Engineer: The target is a molybdopterin-binding oxidoreductase from Cyanophyceae, or possibly one domain of it: MTLSVTPKHRKLPTQATGAKIFHWVNIIDPSKYRLVVDGEVNNPLSLSIAEIQALPMTEMIIRHVCVEGWAAIVQWGGVRLQEIVALVKPQNNVKYVYFQSADGYYSSWDIASALHPQTLLAYQKNGETLPKENGAPLRLASPIKLGYKQSKWITQITLVSNLFPLKGYWEDQGYEWFAGL

The starting design is a 71-residue minibinder: EEYMKRGKELEKRTVDIMKRSGEFSAEDMREFAEIYDELDDIFEEYKDKMNEKQIKFYKMALNALYRIIVP

Structure prediction before any mutation:
């Protein structure tokens, strides 16, 4: 049971339109979900949501800035990313963690931030199953990174010693978005 | 191709807001939501005229902005 603190906030204009249904075309079926954790590791894994949920659970409250100056106070529940990283036995030279999402979004973090005790792979929001619109079945939640780095709908985590040429959607897609269309 | 010119302008505006330091303010979040709404309006109006690359541009932009706006 989770004590929920749901702040007042106005409904976001974009949430009232049909556009979000269009951009959510690939709903992840939790019964078929696999999280792939690979890269420069000695024990790569493919984990079901049930296997992730069997690991020690951590709950954490994060304050998110919302449209119109409101704050959403959310209790995220999940497994610390450091628990998953420990299982895959990273090689000593790993410096970066690459995250990929079901819709093609990607981002990367430094290893120190990824291993920070406040970095969760969340599967619960306010004591209930993570909703689809918030990134079900699994997302990053962390108070140490801006929201766009807290990837939703994560399907693959890759540990690397050298950052890929593609560093993150906004870092890379900004100029590619600008140049390629 | 007015919609591609406008889409690229909205891209630039998004990047400019993101380059501001620190956390996104409530005003920044409102600006992101306004950009999202305009991109969505354009996409819904013109998607039948778009080629595959133009559709990819709009879908990715919308999905990336959604991640900023919705916790």
């Amino acid at each position: 049971m989770t004590l929920s603190v749901t702040p007042k906030h106005r409904k976001l204009p974009t949430q009232a339109t049909g556009a979000k249904i269009f951009h959510w075309v690939n709903i992840i079926d939790p019964s078929k979900y696999r999280l792939v954790v690979d890269g420069e590791v000695n024990n790569p894994l493919s984990l079901s949501i049930a296997e992730i949920q069997a690991l020690p659970m951590t709950e954490m409250i994060i304050r998110h800035v919302c449209v119109e100056g409101w704050a959403a106070i959310v209790q995220w529940g999940g497994v610390r990313l450091q628990e998953i990283v420990a299982l895959v036995k990273p090689q000593n030279n790993v410096k970066y963690v690459y995250f990929q999402s079901a819709d093609g979004y990607y981002s990367s973090w430094d290893i120190a931030s990824a291993l920070h005790p406040q970095t969760l792979l969340a599967y619960q929001k306010n004591g209930e199953t993570l909703p689809k619109e918030n990134g079900a079945p699994l997302r990053l939640a962390s108070p140490i990174k801006l929201g766009y780095k807290q990837s939703k709908w994560i399907t693959q985590i890759t540990l690397v010693s050298n950052l890929f040429p593609l560093k993150g959607y906004w870092e890379d897609q900004g100029y590619e978005w600008f140049a390629g269309l | 191709e007015e919609y591609m010119k406008r889409g690229k302008e909205l891209e630039k505006r998004t990047v400019d807001i993101m380059k501001r330091s620190g956390e996104f303010s409530a005003e920044d979040m409102r600006e992101f939501a306004e950009i999202y709404d305009e991109l969505d309006d354009i996409f819904e109006e013109y998607k039948d005229k778009m080629n595959e690359k133009q559709i990819k541009f709009y879908k990715m932009a919308l999905n990336a902005l959604y991640r900023i706006i919705v916790p």

What does the site look like?

Analyst: Every structure and outcome here is predicted, and none rests on a binding measurement. The target offers an aromatic patch of Tyr105, Tyr148, Tyr169 and Trp170, which the binder covers with helices 1 and 3. Helix 3 also reaches the target's Asp103 and Trp153, while helix 2 meets the target loop around Val67. The backbone of the binder's tail hydrogen-bonds to target Asn134, Arg139 and Lys152. Each design is compared with the parent, meaning the best binder so far.

Engineer: In helix 3, binder Ala64 sits against target Tyr105, Tyr169 and Trp170. What does Ala64 to Gly do?

Analyst: The prediction is essentially unchanged, so alanine stays. The binder shifts, the glycine backbone hydrogen-bonds to target Trp170, and binder Ala33 meets target Val67. These contacts may offset the missing methyl group.

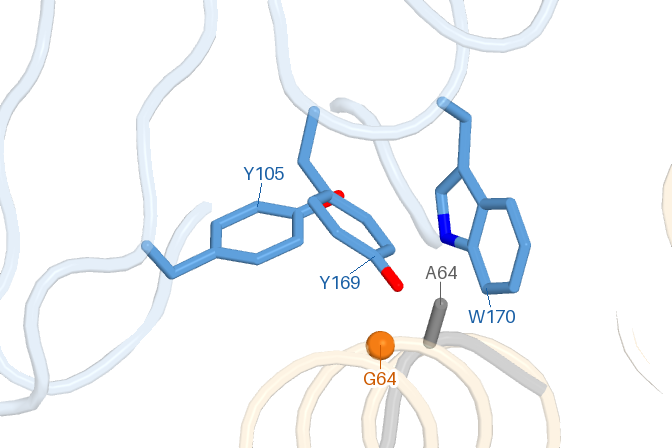
Ala64 to Gly beside target Tyr105, Tyr169 and Trp170, with the old side chain in gray, the new in orange and target residues in blue. These views use one predicted model apiece and draw its polar contacts as dashes; the text follows the consensus of the predictions, so the two can differ.

Engineer: Its neighbor Leu65 rests on target Trp170. What about Leu65 to Val?

Analyst: That is a predicted gain, and the design becomes the parent. Valine still touches Trp170, and binder Val15 now joins it, although contacts with target Trp177 disappear. The shorter side chain may let helix 1 settle closer to Trp170.

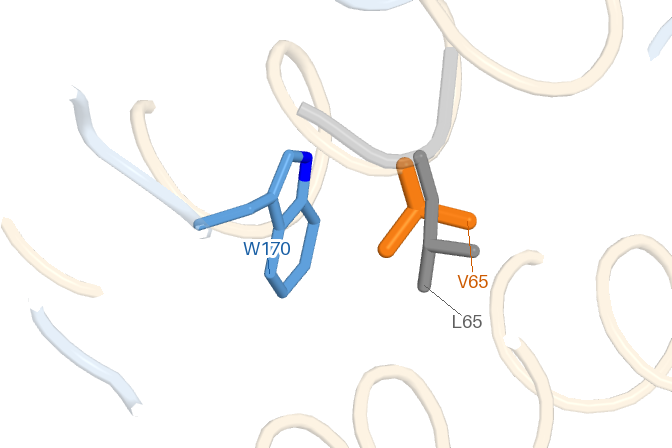
Leu65 to Val next to target Trp170.

Engineer: Arg67 in helix 3 forms a salt bridge with target Asp103, hydrogen-bonds to Ser101, and lies against Tyr105 and Trp153. How does Arg67 to His fare?

Analyst: It brings a predicted gain and is carried forward. Histidine hydrogen-bonds to target Asp103 and the Lys152 backbone while nestling among Tyr105, Ser151, Lys152 and Trp153. Binder Asn63 also bonds to the Asp103 backbone. A compact polar ring seems to fit this pocket well enough to outweigh the salt bridge.

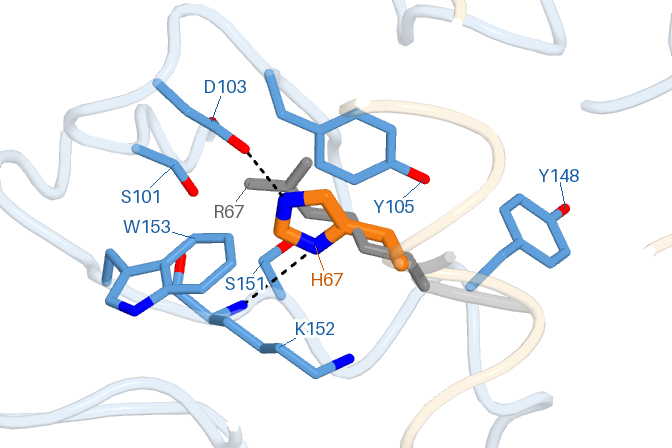
Arg67 to His among target Ser101, Asp103, Tyr105, Ser151, Lys152 and Trp153.

Engineer: Lys59, earlier in helix 3, has no consistent contact with the target. What happens with Lys59 to Tyr?

Analyst: The design comes out level with the parent, which keeps lysine. Tyrosine reaches target Trp24 and the binder repositions, but the added aromatic contact brings no evident advantage.

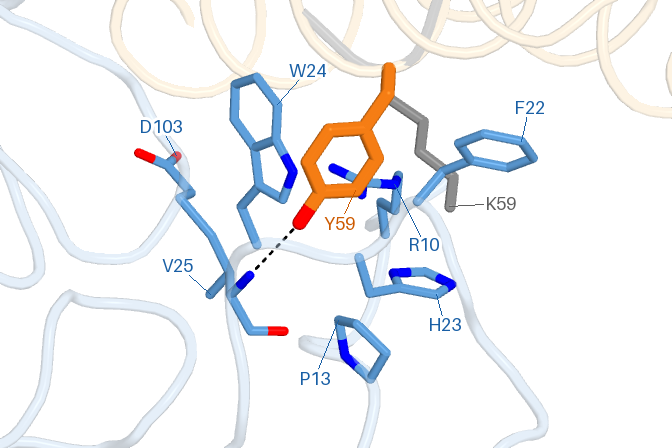
Lys59 to Tyr with target Phe22, His23 and Trp24, the old binder superimposed on the new pose.

Engineer: Ala61, on the same helix, only grazes target Tyr169. And Ala61 to Ile?

Analyst: Neither a gain nor a loss is predicted, so alanine remains. Isoleucine leans on target Trp170, suggesting there is room for a larger side chain but little need for one.

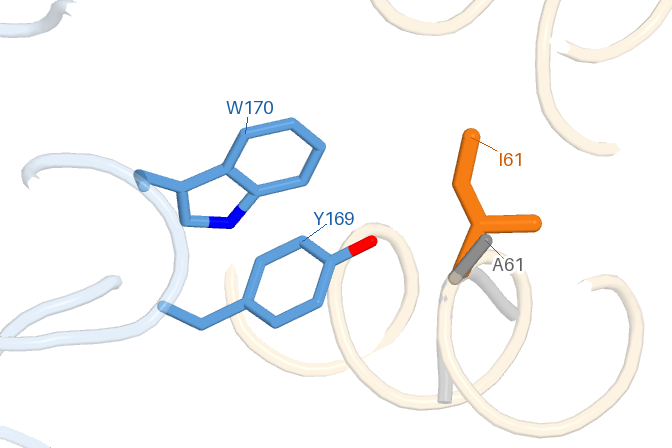
Ala61 to Ile near target Tyr169 and Trp170.

Engineer: One design combines Glu11 to Leu in helix 1 with Pro71 to Ile at the C-terminus. The glutamate hydrogen-bonds to target Tyr169 and touches Gln173. The proline touches target His64, with backbone bonds to Asn134 and Arg139. What is the result?

Analyst: Together they give a predicted gain, and both enter the parent. Leu11 lies against target Trp170, while Ile71 keeps the proline's contacts and adds target Trp76. Each puts a hydrophobic side chain against a tryptophan, which plausibly helps, but neither swap can be credited alone.

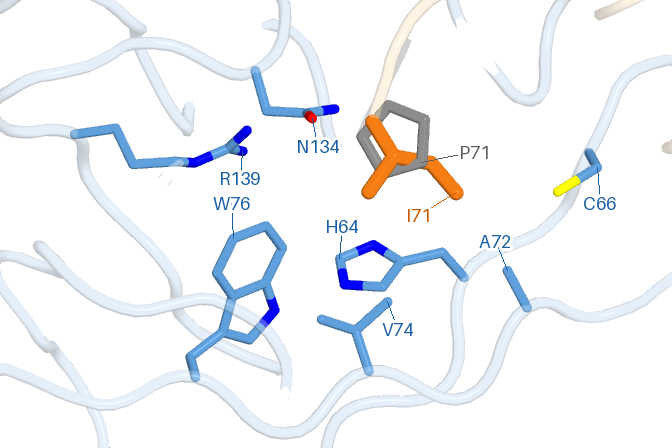
Pro71 to Ile amid target His64, Trp76, Asn134 and Arg139.

Engineer: Val15 in helix 1 fits against target Trp170, Gln173, Gly174 and Tyr175. What comes of Val15 to Tyr?

Analyst: A large predicted loss, so valine is retained. Tyrosine still touches Trp170 and Gly174 and reaches target Phe178, but binder Met18 and Lys19 lose their packing against Tyr175. The bulky ring probably disturbs the fit between helix 1 and that target loop.

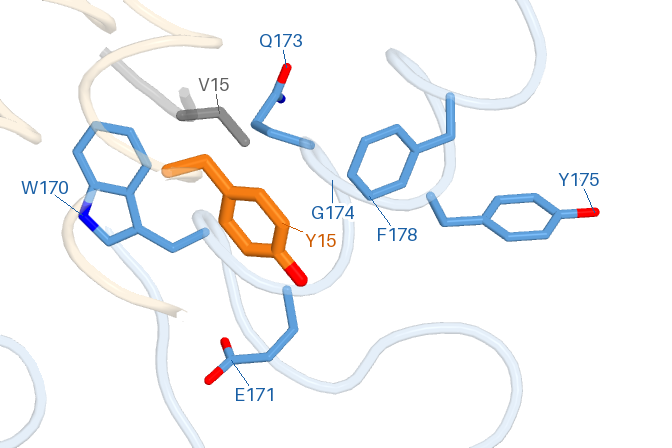
Val15 to Tyr alongside target Trp170, Gly174, Tyr175 and Phe178.

Engineer: Take Glu44 to Gln with Ala61 to Pro. Glu44, in helix 2, brushes target His23 and Trp24, and Ala61 still skims target Tyr169. How does the pair compare?

Analyst: The predicted loss is large, and neither swap is kept. Gln44 has no lasting contact, Pro61 hardly reaches Tyr169, and helix 1 loses contacts with target Gly174 and Tyr175. Proline disrupting helix 3 is the likeliest cause, since position 61 tolerates isoleucine, though the two swaps are not separated.

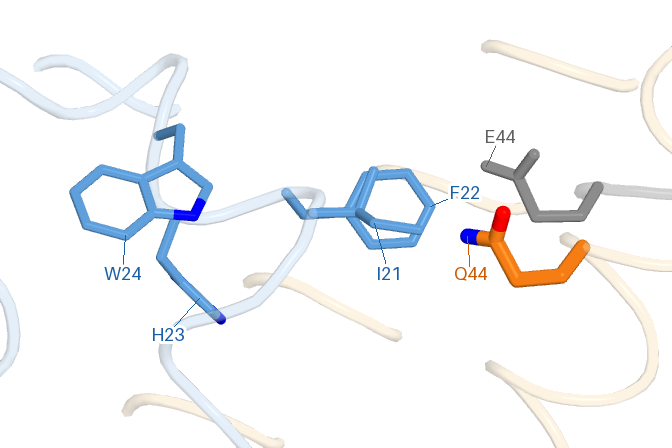
Glu44 to Gln with target Ile21, Phe22, His23 and Trp24.

Engineer: Met18 in helix 1 touches target Tyr148, Trp170 and Tyr175, while Asp40 in helix 2 scarcely meets target His23 and Trp24. What about Met18 to Gln plus Asp40 to Val?

Analyst: This design shows a predicted loss, and the parent stands. Gln18 keeps Tyr175 and bonds to the backbone of target Glu176, but leaves Tyr148 and Trp170. Val40 touches target Phe22. A polar amide may suit the aromatic patch less well than methionine, although the valine could also contribute.

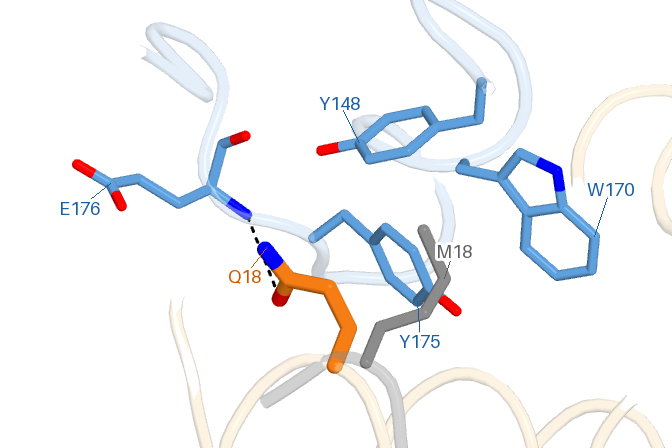
Met18 to Gln among target Tyr148, Trp170, Tyr175 and Glu176.

Engineer: Lys19 in helix 1 hydrogen-bonds to the backbone of target Gly174 and lies along Tyr175. Where does Lys19 to Val lead?

Analyst: To a predicted loss, so lysine stays. Valine makes no stable contact, and binder Val15 and Met18 also lose their packing with Tyr175. Lysine's reach and amino group apparently help hold this loop against the helix.

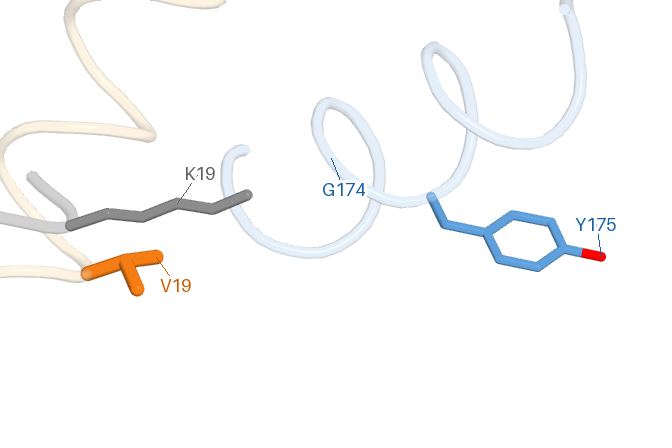
Lys19 to Val beside target Gly174 and Tyr175.

Engineer: Phe24, in the loop after helix 1, contacts target Leu146 and Tyr148. Lys47 in helix 2 has no regular partner on the target. What do Phe24 to Thr and Lys47 to Ser do together?

Analyst: They make little predicted difference and are not adopted. Thr24 only brushes target Val65 and Leu146, and Ser47 remains unengaged. The phenylalanine's packing therefore looks dispensable, at least in this pairing.

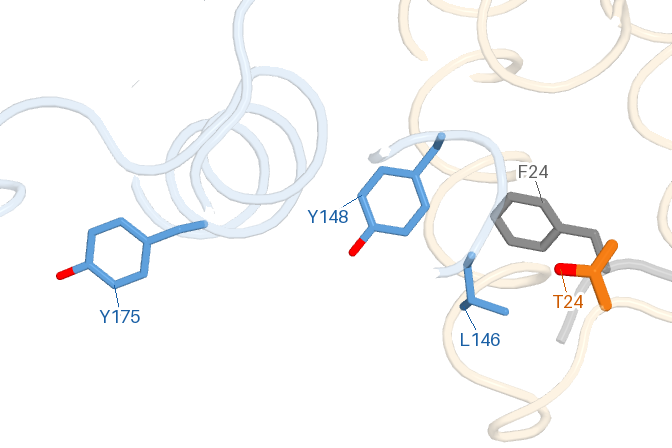
Phe24 to Thr with target Leu146, Tyr148 and Tyr175.

Engineer: Binder Glu44 still lies at the fringe of target His23 and Trp24. How about Glu44 to Phe?

Analyst: The prediction holds about steady, leaving the parent as it is. Phenylalanine finds target His9, while binder Val15 and Met18 lose packing with target Tyr175. Those changes may cancel.

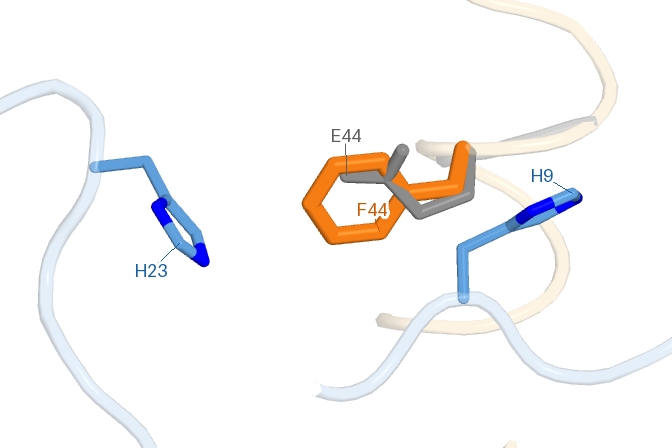
Glu44 to Phe near target His9 and His23, with the old binder overlaid on the new pose.

Engineer: Tyr66 in helix 3 rests against target Ile21, Lys152 and Trp153 and hydrogen-bonds to the Glu133 backbone. What follows from Tyr66 to Asp?

Analyst: A large loss is predicted, and tyrosine is kept. Aspartate forms a salt bridge with target Lys152, but the ring's contacts vanish, and binder Asn63 and His67 lose their hydrogen bonds to target Asp103. A charge pair seemingly cannot replace a ring that both fills space and steadies its neighbors.

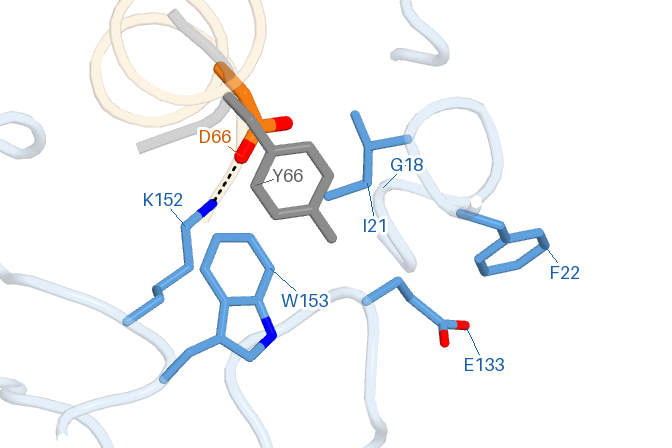
Tyr66 to Asp amid target Ile21, Glu133, Lys152 and Trp153.

Engineer: Ala26 in helix 2 lightly touches target Val65, Cys66, Val67 and Gly69. What does Ala26 to Leu change?

Analyst: It roughly ties with the parent and is set aside. Leucine settles against Val67 and Gly69, but helix 1 gives up contacts with target Gly174 and Tyr175, perhaps trading one patch for another.

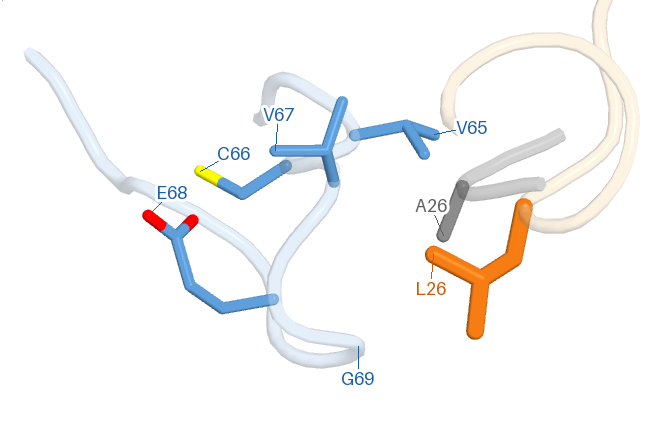
Ala26 to Leu beside target Val65 through Gly69.

Engineer: The parent's Leu11, in helix 1, sits against target Trp170. And Leu11 to Tyr?

Analyst: That swap causes a large predicted loss, so leucine remains. Tyrosine also touches Trp170, but binder Val15, Lys19 and Arg30 lose contacts with target Tyr175, Gly174 and Val67, respectively. Its rigid ring may displace the binder in a way the smaller leucine and flexible glutamate do not.

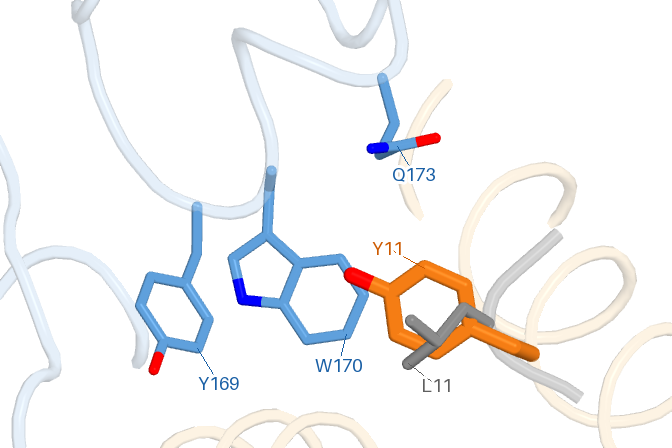
Leu11 to Tyr near target Tyr169, Trp170 and Gln173.

Engineer: Which design is best overall?

Analyst: The one carrying Glu11 to Leu, Leu65 to Val, Arg67 to His and Pro71 to Ile. It shows a large predicted gain over the start, with a confidently modelled interface. Its sequence is: EEYMKRGKELLKRTVDIMKRSGEFSAEDMREFAEIYDELDDIFEEYKDKMNEKQIKFYKMALNAVYHIIVI

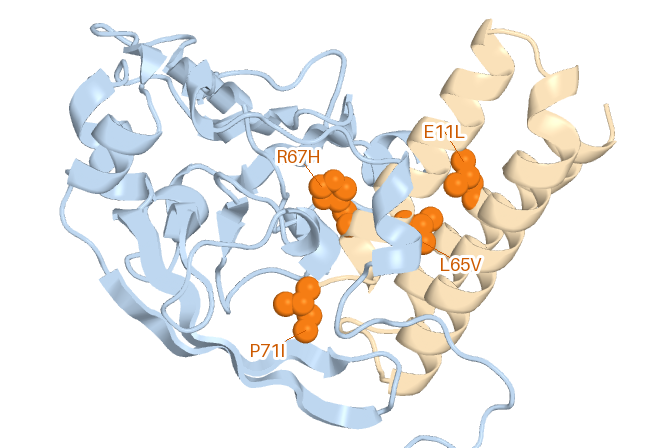
The final complex, with the target pale blue, the binder pale orange and side chains that differ from the start as orange spheres.

Engineer: So what does this target want from a binder?

Analyst: The predictions favor moderately sized hydrophobic side chains around target Trp170: binder Leu11, Val15, Met18 and Val65. Beside them, binder Lys19 supplies a long hydrogen-bond donor for the target's Gly174 backbone. On helix 3, they favor Tyr66 and His67, whose rings combine packing near target Lys152 and Trp153 with hydrogen bonds. At the tail, hydrophobic Ile71 reaches target Trp76 while preserving the backbone bonds. The evidence for Met18, Ile71 and leucine over glutamate at position 11 comes from paired swaps, so it is less certain.

Extra bulk at binder positions 26, 44, 59 and 61 adds local contacts without a predicted gain. The things to avoid are tyrosine at 11 or 15, a short side chain like valine at 19, aspartate at 66 and, probably, proline within helix 3 or a polar residue at 18. Most predicted losses coincide with helix 1 losing contacts at target Gly174 and Tyr175, so that fit appears worth protecting.